Researcher: The target is a STAS domain-containing protein from Dactylosporangium: MGSDLTADREVTRGGPGPVRVTVRLRGLVDLGTQPILERALDEALAVRDVGEIEVDLSGLTLLDSTGIATILHAYRRGATRHIRVRAHGSTGMVHRVLDITGVLAVLTAED

The starting nanobody, numbered sequentially along its chain, is: EVQLVESGGGLVQAGGSLRLSCVASGINIDRLGIAWYRQPPGNERDWVATIVSGFTLYADSVKGRFTVSRDNAKNTLYLQMNSLEPEDTATYYCWDVNSEIWGQGTLVTVSS

Here is the predicted structure of the unmutated complex.
């Protein structure tokens, strides 16, 4: 499956905390689908008053180096604007890749 | 077929420097995501640094002392290690994100 990635955005507003955007990914992230991921993260960063972006990886079966770079770009862009970009829910091969590269620790860091 | 070959290890005095190489074949380096790991004698492998595209990440224990760089013409990644300490003694490995292949490792021994 070389082309299928879906990204669904959910905006959570409520309470005294910052606006949270959840980006739920399903399928595969590779060179061919990277633009879908990039657009989803760009849109999440553009949500008015966003303070937290959470990338839900639980539906991913593949995350290659281009996908990791794309998430890290969003992480860095968020940091310059005090928007916390984190990820959760990785399993199987996706989790292993993130763990081995040290990227998981970066994307799961607490305050 | 992807292969990774580390080299540049050796014996060095504390405070010294070494540059390790990770030569890749079977993949274009400008799309590489590579992690550097080290395995001290009798211990588990520990993460050292990662380069993915233009991002570099470092373990706290090496930040400021180690630098990752690449030479696209030679399809080679480098780990420059400065201000070496005896605790840096280990076999150093590179690992490719996309192929999930480890290199064979290169031994670094730092003497006090």
């Amino acid at each position: 499956m070389g082309s299928d990635l879906t990204a669904d955005r959910e905006v959570t507003r409520g309470g005294p905390g910052p606006v949270r955007v959840t980006v739920r990914l399903r399928g595969l992230v590779d060179l061919g689908t990277q633009p879908i991921l990039e657009r989803a993260l760009d849109e999440a960063l553009a949500v008015r008053d966003v303070g937290e972006i959470e990338v839900d990886l639980s539906g991913l079966t593949l995350l290659d180096s281009t996908g990791i770079a794309t998430i890290l770009h969003a992480y860095r862009r968020g940091a310059t604007r005090h928007i916390r970009v984190r990820a959760h829910g990785s399993t199987g091969m996706v989790h292993r890749v993130l763990d081995i590269t040290g990227v998981l620790a970066v994307l799961t860091a607490e305050d | 077929e992807v292969q990774l070959v580390e080299s540049g290890g050796g014996l060095v005095q504390a405070g010294g420097s070494l540059r390790l190489s990770c030569v890749a074949s079977g993949i274009n380096i400008d799309r590489l995501g590579i992690a550097w790991y080290r395995q001290p004698p009798g211990n588990e492998r520990d993460w050292v640094a990662t380069i993915v595209s233009g991002f570099t990440l470092y373990a706290d224990s090496v930040k400021g002392r180690f630098t990752v760089s690449r030479d696209n013409a030679k399809n080679t990644l480098y780990l420059q290690m400065n201000s070496l300490e005896p605790e840096d003694t280990a076999t150093y490995y590179c690992w490719d994100v996309n192929s999930e292949i480890w290199g064979q490792g290169t031994l670094v021994t730092v003497s006090s």

Modeller: All structures and binding effects here are computed, not measured.

Researcher: The first candidate changes the binder's Arg31 to Asp, Val52 to Phe and Phe55 to Met. On the target, Arg31 contacts Leu31 and Ser65, Val52 sits against Ser65, Ile68 and Ala69, and Phe55 covers Leu72, His73 and Arg76. Is this predicted to be the better binder?

Modeller: No, it is predicted to be worse. Met55 keeps the same partners, but Asp31 only grazes Ser65, and Phe52 trades Ala69 for Thr101. The binder's Glu100 also loses its salt bridge to target Arg96. Any of these could contribute.

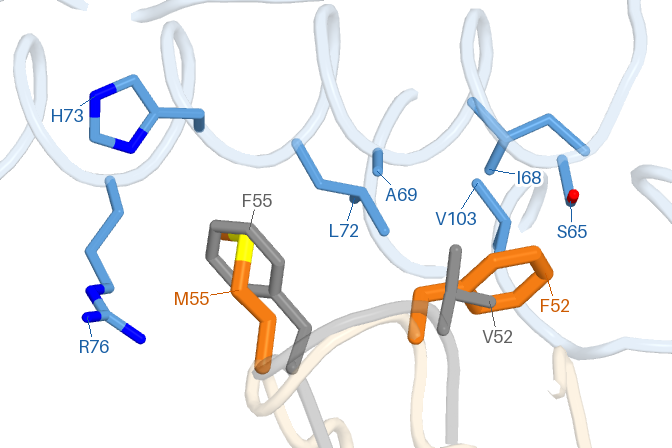
Val52 to Phe and Phe55 to Met near target Ile68, Leu72 and His73, with old side chains gray, new ones orange and target residues blue. Dashes in these pictures mark polar contacts in a single prediction; the text follows the consensus of the predictions, so the two can differ.

Researcher: Back on the starting design, take Phe55 to Ile in CDR2, against that same helix, and Asn98 to Asp in CDR3, where Asn hydrogen-bonds to target Ser65. Does the variant lose affinity?

Modeller: No, it gains predicted affinity and becomes the running best. Ile55 retains Leu72, His73 and Arg76, so an aromatic ring seems unnecessary. Asp98 keeps the hydrogen bonds and packs against Ser65, despite the nearby negative charge of target Asp64. Either substitution could be responsible.

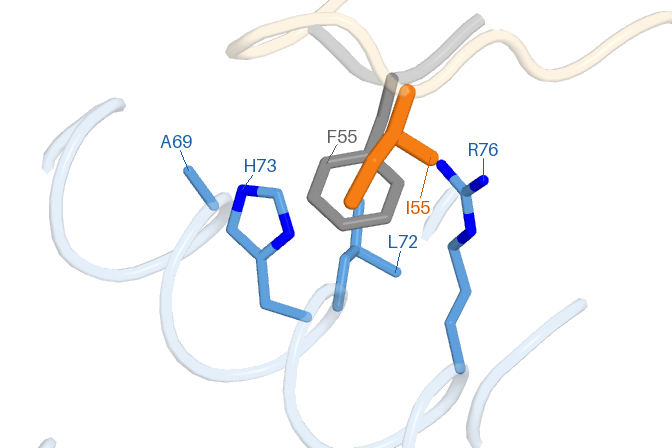
Phe55 to Ile beside target Ala69, Leu72, His73 and Arg76.

Researcher: How is the favourability of binding affected by Gly54 to Asp, in CDR2? The glycine only brushes target Arg76.

Modeller: It goes up in the prediction, so Asp54 joins the running best. Its carboxylate hydrogen-bonds to target His73, which probably explains the gain, since glycine has no side chain to offer.

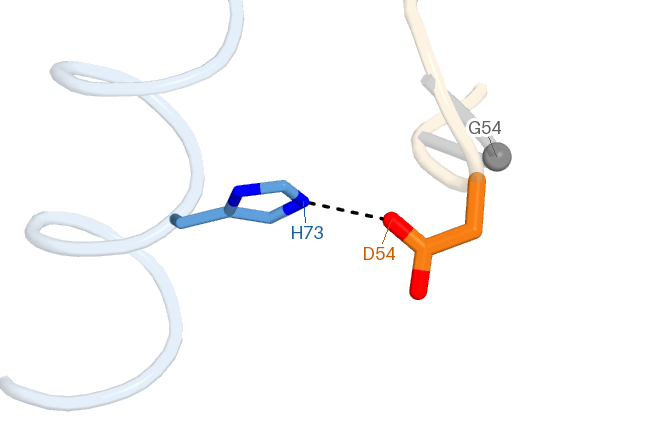
Gly54 to Asp beside target His73.

Researcher: Next come Ser53 to Thr, Leu57 to Val and Asp98 to Leu. Ser53 skims the target's Ala69 and His73, Leu57 rests on Val103 and Val106, and Asp98 holds Ser65. Is binding preserved?

Modeller: No, predicted binding is greatly reduced. Thr53 meets Ala69, the shorter Val57 exchanges Val103 for Leu72, and Leu98 has no lasting contact. The lost hydrogen bonds to Ser65 are a plausible cause.

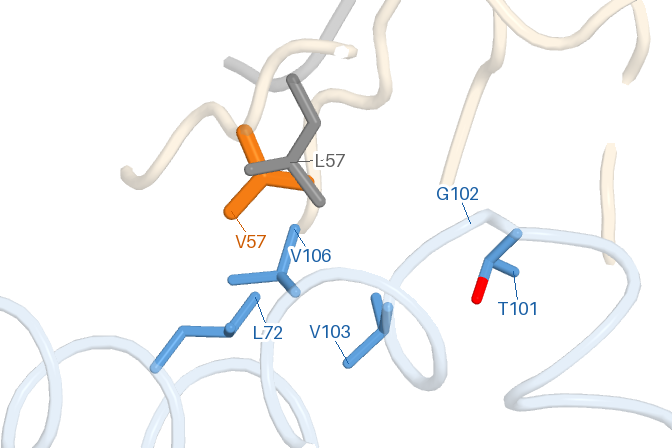
Leu57 to Val among target Leu72, Val103 and Val106.

Researcher: Is Asp98 to Leu alone, at that Ser65 contact, tolerated without loss of affinity?

Modeller: No, much of the predicted affinity is lost. Leucine's side chain cannot hydrogen-bond, and the binder's neighbouring Val97 also leaves Ser65. Removing the charge near Asp64 apparently cannot compensate. This substitution could by itself account for the previous result.

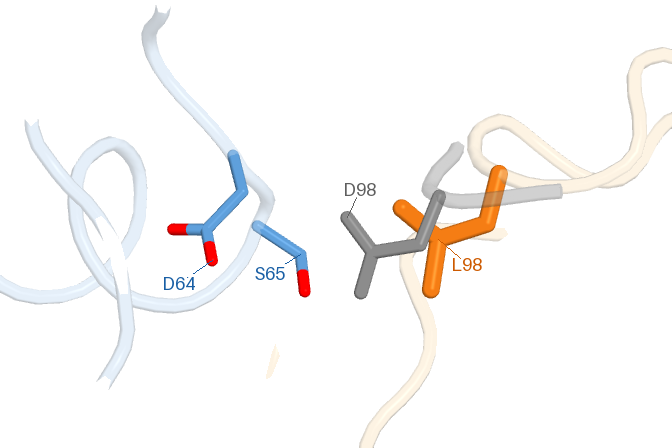
Asp98 to Leu near target Asp64 and Ser65.

Researcher: Does Ala35 to Thr, where the alanine lies just within reach of target Ile100, reduce affinity?

Modeller: No, predicted affinity seems steady, and Ala35 stays. Threonine only grazes Ile100 and Thr101, so it probably adds little.

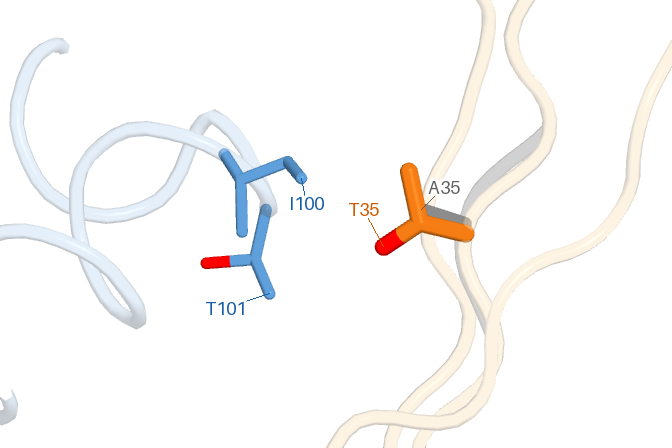
Ala35 to Thr near target Ile100 and Thr101.

Researcher: Take Ala35 to Ile, with Arg31 to Gln. In the running best, Arg31 only brushes target Ser65. Is this predicted to bind better?

Modeller: No, predicted worse. Gln31 remains marginal, while Ile35 packs against the target's Ile100 and Thr101 and binder Val97 loses Ser65. The added bulk may displace neighbours, though the substitutions are not separated.

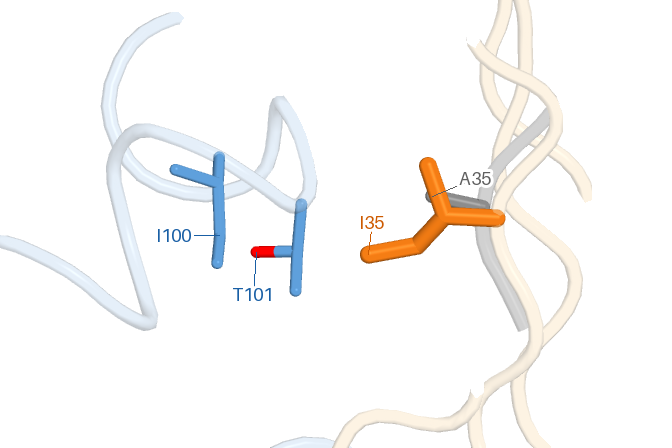
Ala35 to Ile beside target Ile100 and Thr101.

Researcher: Now the binder's Gly33 to Lys, in CDR1, and Glu100 to Ile, in CDR3. The old residues have only slight contact with target Ser65 and Met93, respectively. Is affinity lost?

Modeller: Yes, the predicted loss is large. Lys33 lies against Ser65, and the new isoleucine finds no stable partner. Placing a charge in the interface without a counter-charge may be costly, but the contacts don't settle it.

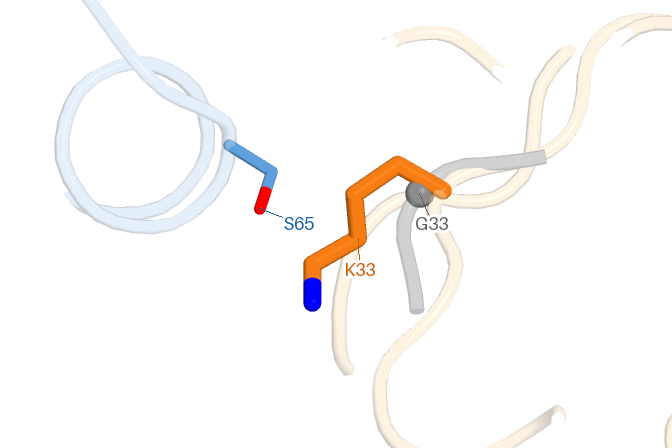
Gly33 to Lys beside target Ser65.

Researcher: How do Val52 to Tyr and Ile55 to Trp affect the favourability of binding? Val52 contacts target Ile68 and Ala69, and Ile55 spans Leu72, His73 and Arg76.

Modeller: It goes down sharply in the prediction. Tyr52 reaches further and hydrogen-bonds to Thr101 but gives up Ala69, while Trp55 swaps His73 for Tyr75. Two large rings may keep CDR2 from seating on the helix, whatever contacts they add.

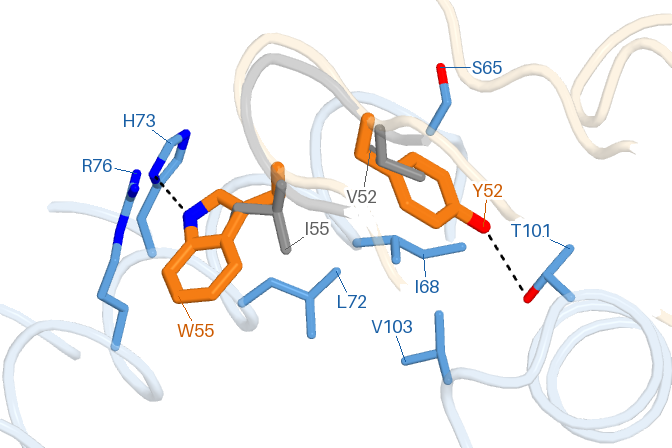
Val52 to Tyr and Ile55 to Trp around target Ile68, Leu72, Arg76 and Thr101.

Researcher: Consider Val52 to Ile, Ser53 to Gly and Leu57 to Asn. The first two border target Ala69, and Leu57 covers Val103 and Val106. Is binding preserved?

Modeller: No, it is predicted to be far weaker. Ile52 adds Thr101 and Gly53 stays marginal, but Asn57 hardly reaches the valines. The binder's Trp47 and Asp54 lose their hydrogen bonds to Thr101 and His73. A polar amide probably suits that hydrophobic patch poorly.

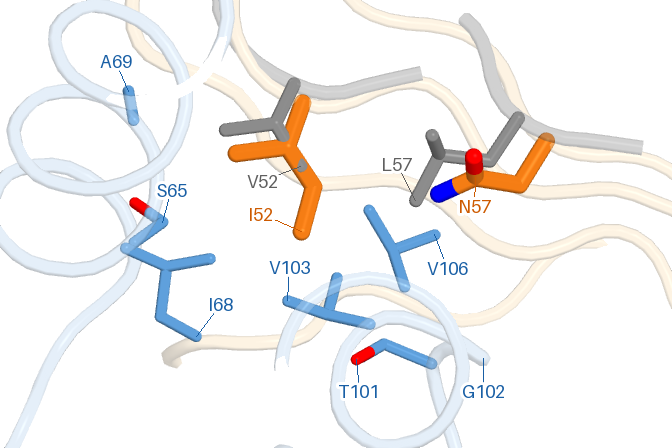
Val52 to Ile and Leu57 to Asn near target Ile68, Thr101, Val103 and Val106.

Researcher: Are Gly33 to Tyr, Ser53 to Arg and Glu100 to Lys tolerated? The old residues make only glancing contacts, with the target's Ser65, with Ala69 and His73, and with Met93, respectively.

Modeller: No, predicted affinity falls steeply. Tyr33 packs against the target's Ser65, Ile68, Val97 and Thr101, hydrogen-bonding to the last. Arg53 meets Ala69, and Lys100 has no steady partner. The contacts don't explain the loss, though Lys100 might be repelled by target Arg96.

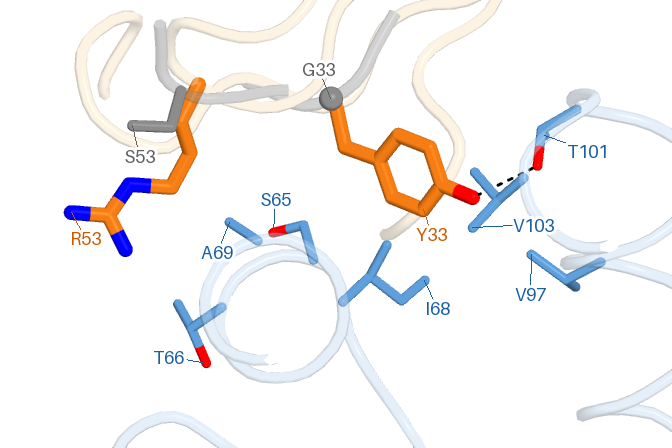
Gly33 to Tyr and Ser53 to Arg near target Ser65, Ile68, Ala69 and Thr101.

Researcher: Do Gly33 to Thr and Ala35 to Val, at those light contacts with target Ser65 and Ile100, reduce affinity?

Modeller: Yes, predicted affinity seems to decrease. Thr33 hydrogen-bonds to Ser65 and Val35 meets Thr101, but binder Val97 again loses Ser65. Two branched side chains so close together may shift the neighbouring CDR3.

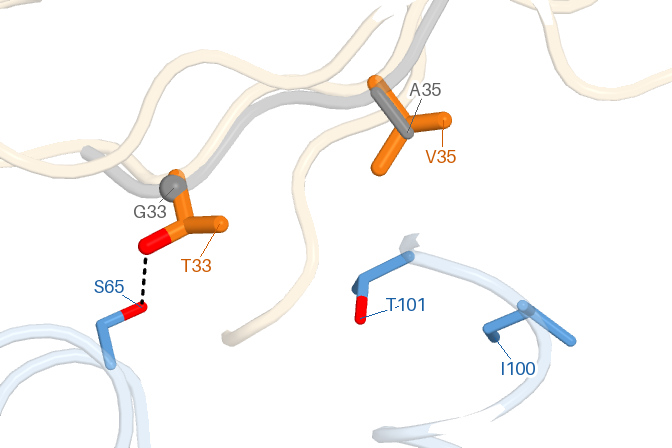
Gly33 to Thr and Ala35 to Val near target Ser65, Ile100 and Thr101.

Researcher: What about Gly33 to Arg, Leu57 to Arg and Asp98 to Asn? Gly33 and Asp98 face target Ser65, and Leu57 faces Val103 and Val106. Is this the better binder?

Modeller: No, it is predicted to be far worse, with no reliable binding arrangement from which to read contacts. Asn98 forms hydrogen bonds in the starting design, so the bulky, charged arginines are likelier causes.

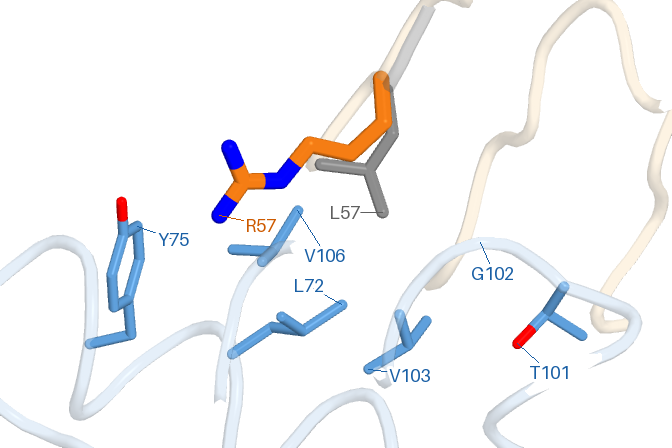
Leu57 to Arg, laid onto the earlier design's pose, near target Leu72, Val103 and Val106.

Researcher: Do Leu57 to Asp and Asp98 to Ser, at the same valine and Ser65 contacts, cost affinity?

Modeller: Yes, a great deal is predicted to be lost, and the placement is again uncertain. Burying a carboxylate against valines should be costly, and serine may be too short to replace Asp98.

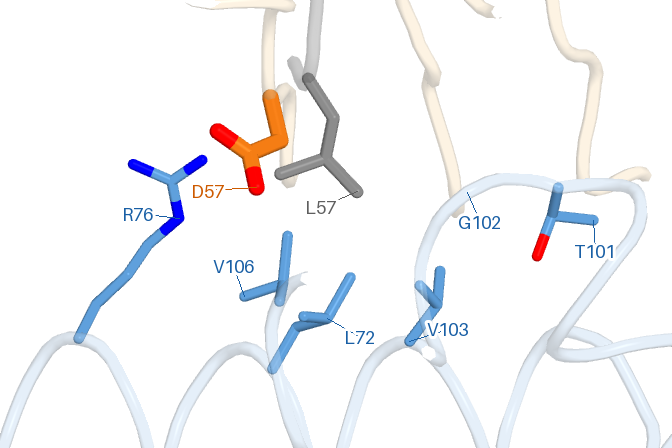
Leu57 to Asp near target Leu72, Val103 and Val106.

Researcher: Next are Gly33 to Met, Ser53 to Glu and Trp95 to Tyr. Gly33 grazes target Ser65, Ser53 grazes Ala69 and His73, and Trp95 in CDR3 rests on Ile100. How is the favourability of binding affected?

Modeller: It is predicted to go up, and all three enter the running best. Met33 packs against the target's Ser65, Val97 and Thr101, Glu53 hydrogen-bonds to Ser65 and Thr66, and Tyr95 retains Ile100. Binder Thr56 gains a backbone hydrogen bond to Arg76, although Asp98 loses its bond to the Ser65 backbone. Flexible methionine may fill a gap while glutamate reaches polar partners, but the credit cannot be divided.

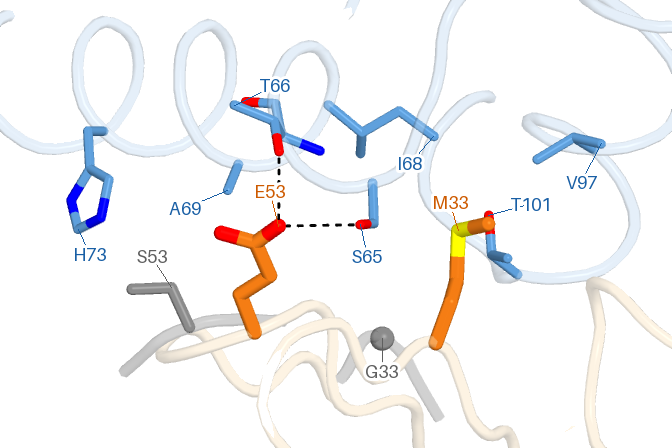
Ser53 to Glu and Gly33 to Met beside target Ser65, Thr66, Val97 and Thr101.

Researcher: Is binding preserved with Val52 to Thr, Asp54 to Ile and Ile55 to Asn? On the target, Val52 contacts Ser65, Ile68 and Ala69, Asp54 hydrogen-bonds to His73, and Ile55 covers Ala69, Leu72 and His73.

Modeller: No, predicted binding is much reduced, and no dependable pose emerges. Two hydrophobic contacts turn polar while a hydrogen-bonding side chain turns hydrophobic, which probably mismatches the helix.

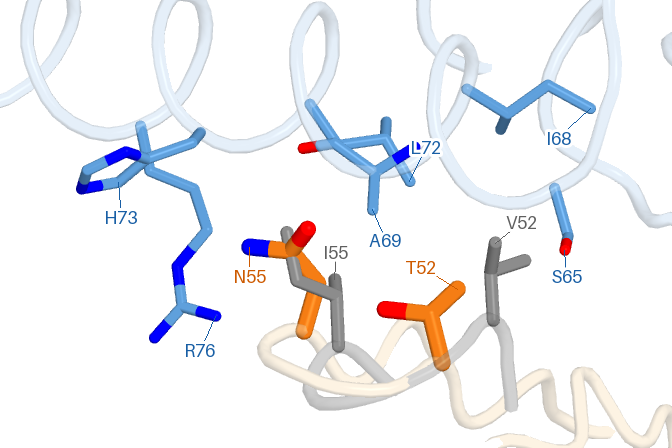
Ile55 to Asn and Val52 to Thr near target Ile68, Ala69, Leu72 and His73.

Researcher: Are Arg31 to Gly and Glu53 to Gln tolerated? Arg31 skims the target's Leu31 and Ser65, and Glu53 hydrogen-bonds to Ser65 and Thr66.

Modeller: Yes, predicted affinity is about unchanged, and the running best stays. Gly31 remains peripheral, while Gln53 keeps the Ser65 hydrogen bond and packs on Ala69, without the bonds to Thr66. Neither the arginine nor the charge at 53 appears essential.

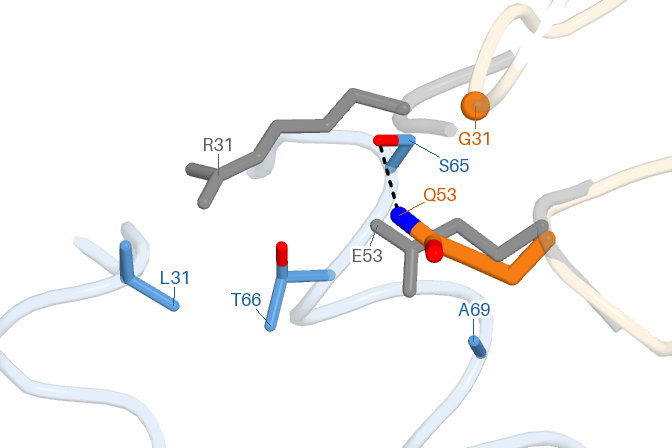
Glu53 to Gln and Arg31 to Gly near target Leu31, Ser65, Thr66 and Ala69.

Researcher: Take Thr50 to Val, Glu53 to Asp and Thr56 to Ser. Thr50 hydrogen-bonds to the backbone of target Thr101, Glu53 holds Ser65 and Thr66, and Thr56's backbone bonds to Arg76. Is affinity reduced?

Modeller: Yes, predicted affinity seems to drop sharply. Val50 still packs but lacks the hydroxyl, the shorter Asp53 turns to His73, and Ser56 has no stable contact. These changes look conservative, yet each gives up hydrogen bonding, which probably adds up.

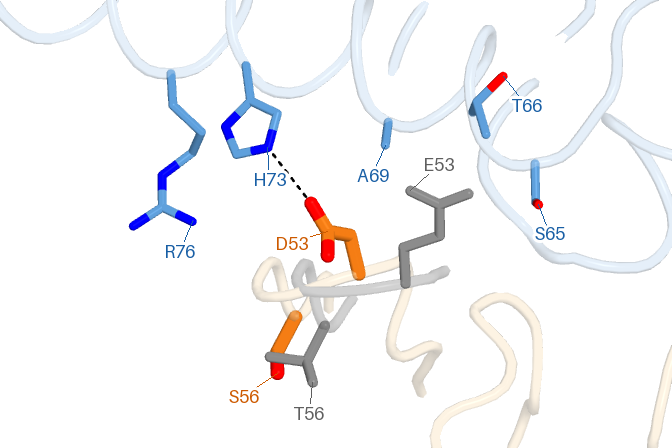
Glu53 to Asp and Thr56 to Ser near target Ser65, Thr66, His73 and Arg76.

Researcher: Met33 lies against the target's Ser65, Val97 and Thr101. Is Met33 to Asn predicted to bind better?

Modeller: No, predicted worse. Asn33 only brushes Ser65, and binder Glu53 loses its hold on Ser65 and the Thr66 backbone. Methionine's length and nonpolar surface probably both fill the space and steady that neighbour.

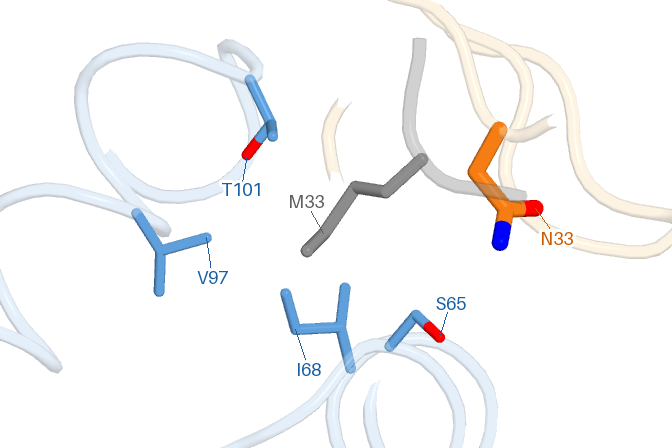
Met33 to Asn near target Ser65, Ile68, Val97 and Thr101.

Researcher: Which design is best overall?

Modeller: It carries Met33, Glu53, Asp54, Ile55, Tyr95 and Asp98, and is predicted to bind far better than the start, with a confidently modelled interface: EVQLVESGGGLVQAGGSLRLSCVASGINIDRLMIAWYRQPPGNERDWVATIVEDITLYADSVKGRFTVSRDNAKNTLYLQMNSLEPEDTATYYCYDVDSEIWGQGTLVTVSS

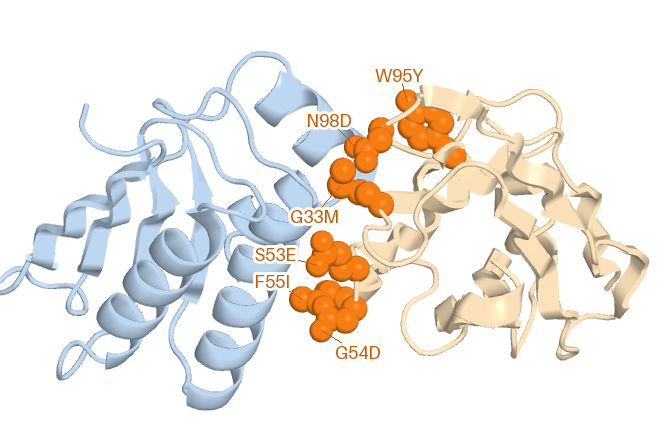
The whole final complex, with the target pale blue, the binder pale orange and side chains that differ from the start as orange spheres.

Researcher: What does this target want from a binder?

Modeller: The predictions favour moderately sized hydrophobic side chains: the binder's Val52 and Ile55 along the helix from Ile68 to His73, Leu57 on Val103 and Val106, and Met33 against the target's Val97 and Thr101. The binder's Tyr37, Trp47 and Thr50 hydrogen-bond to the backbone of target Ile100 and Thr101, with its Tyr95 and Val97 packing alongside.

They also favour polar side chains with enough reach: Glu or Gln at binder position 53 for Ser65, and Asp54 for His73. Asp is strongly preferred to Leu at 98, though it is not a main contact in the final model. Position 31 seems to matter little, and 35 seems best kept small.

The predictions disfavour Asn at 33 and, on the evidence of combined substitutions, positive charge at 33, polar or charged residues at 57, and large rings together at 52 and 55. Extra contacts alone do not ensure better predicted binding.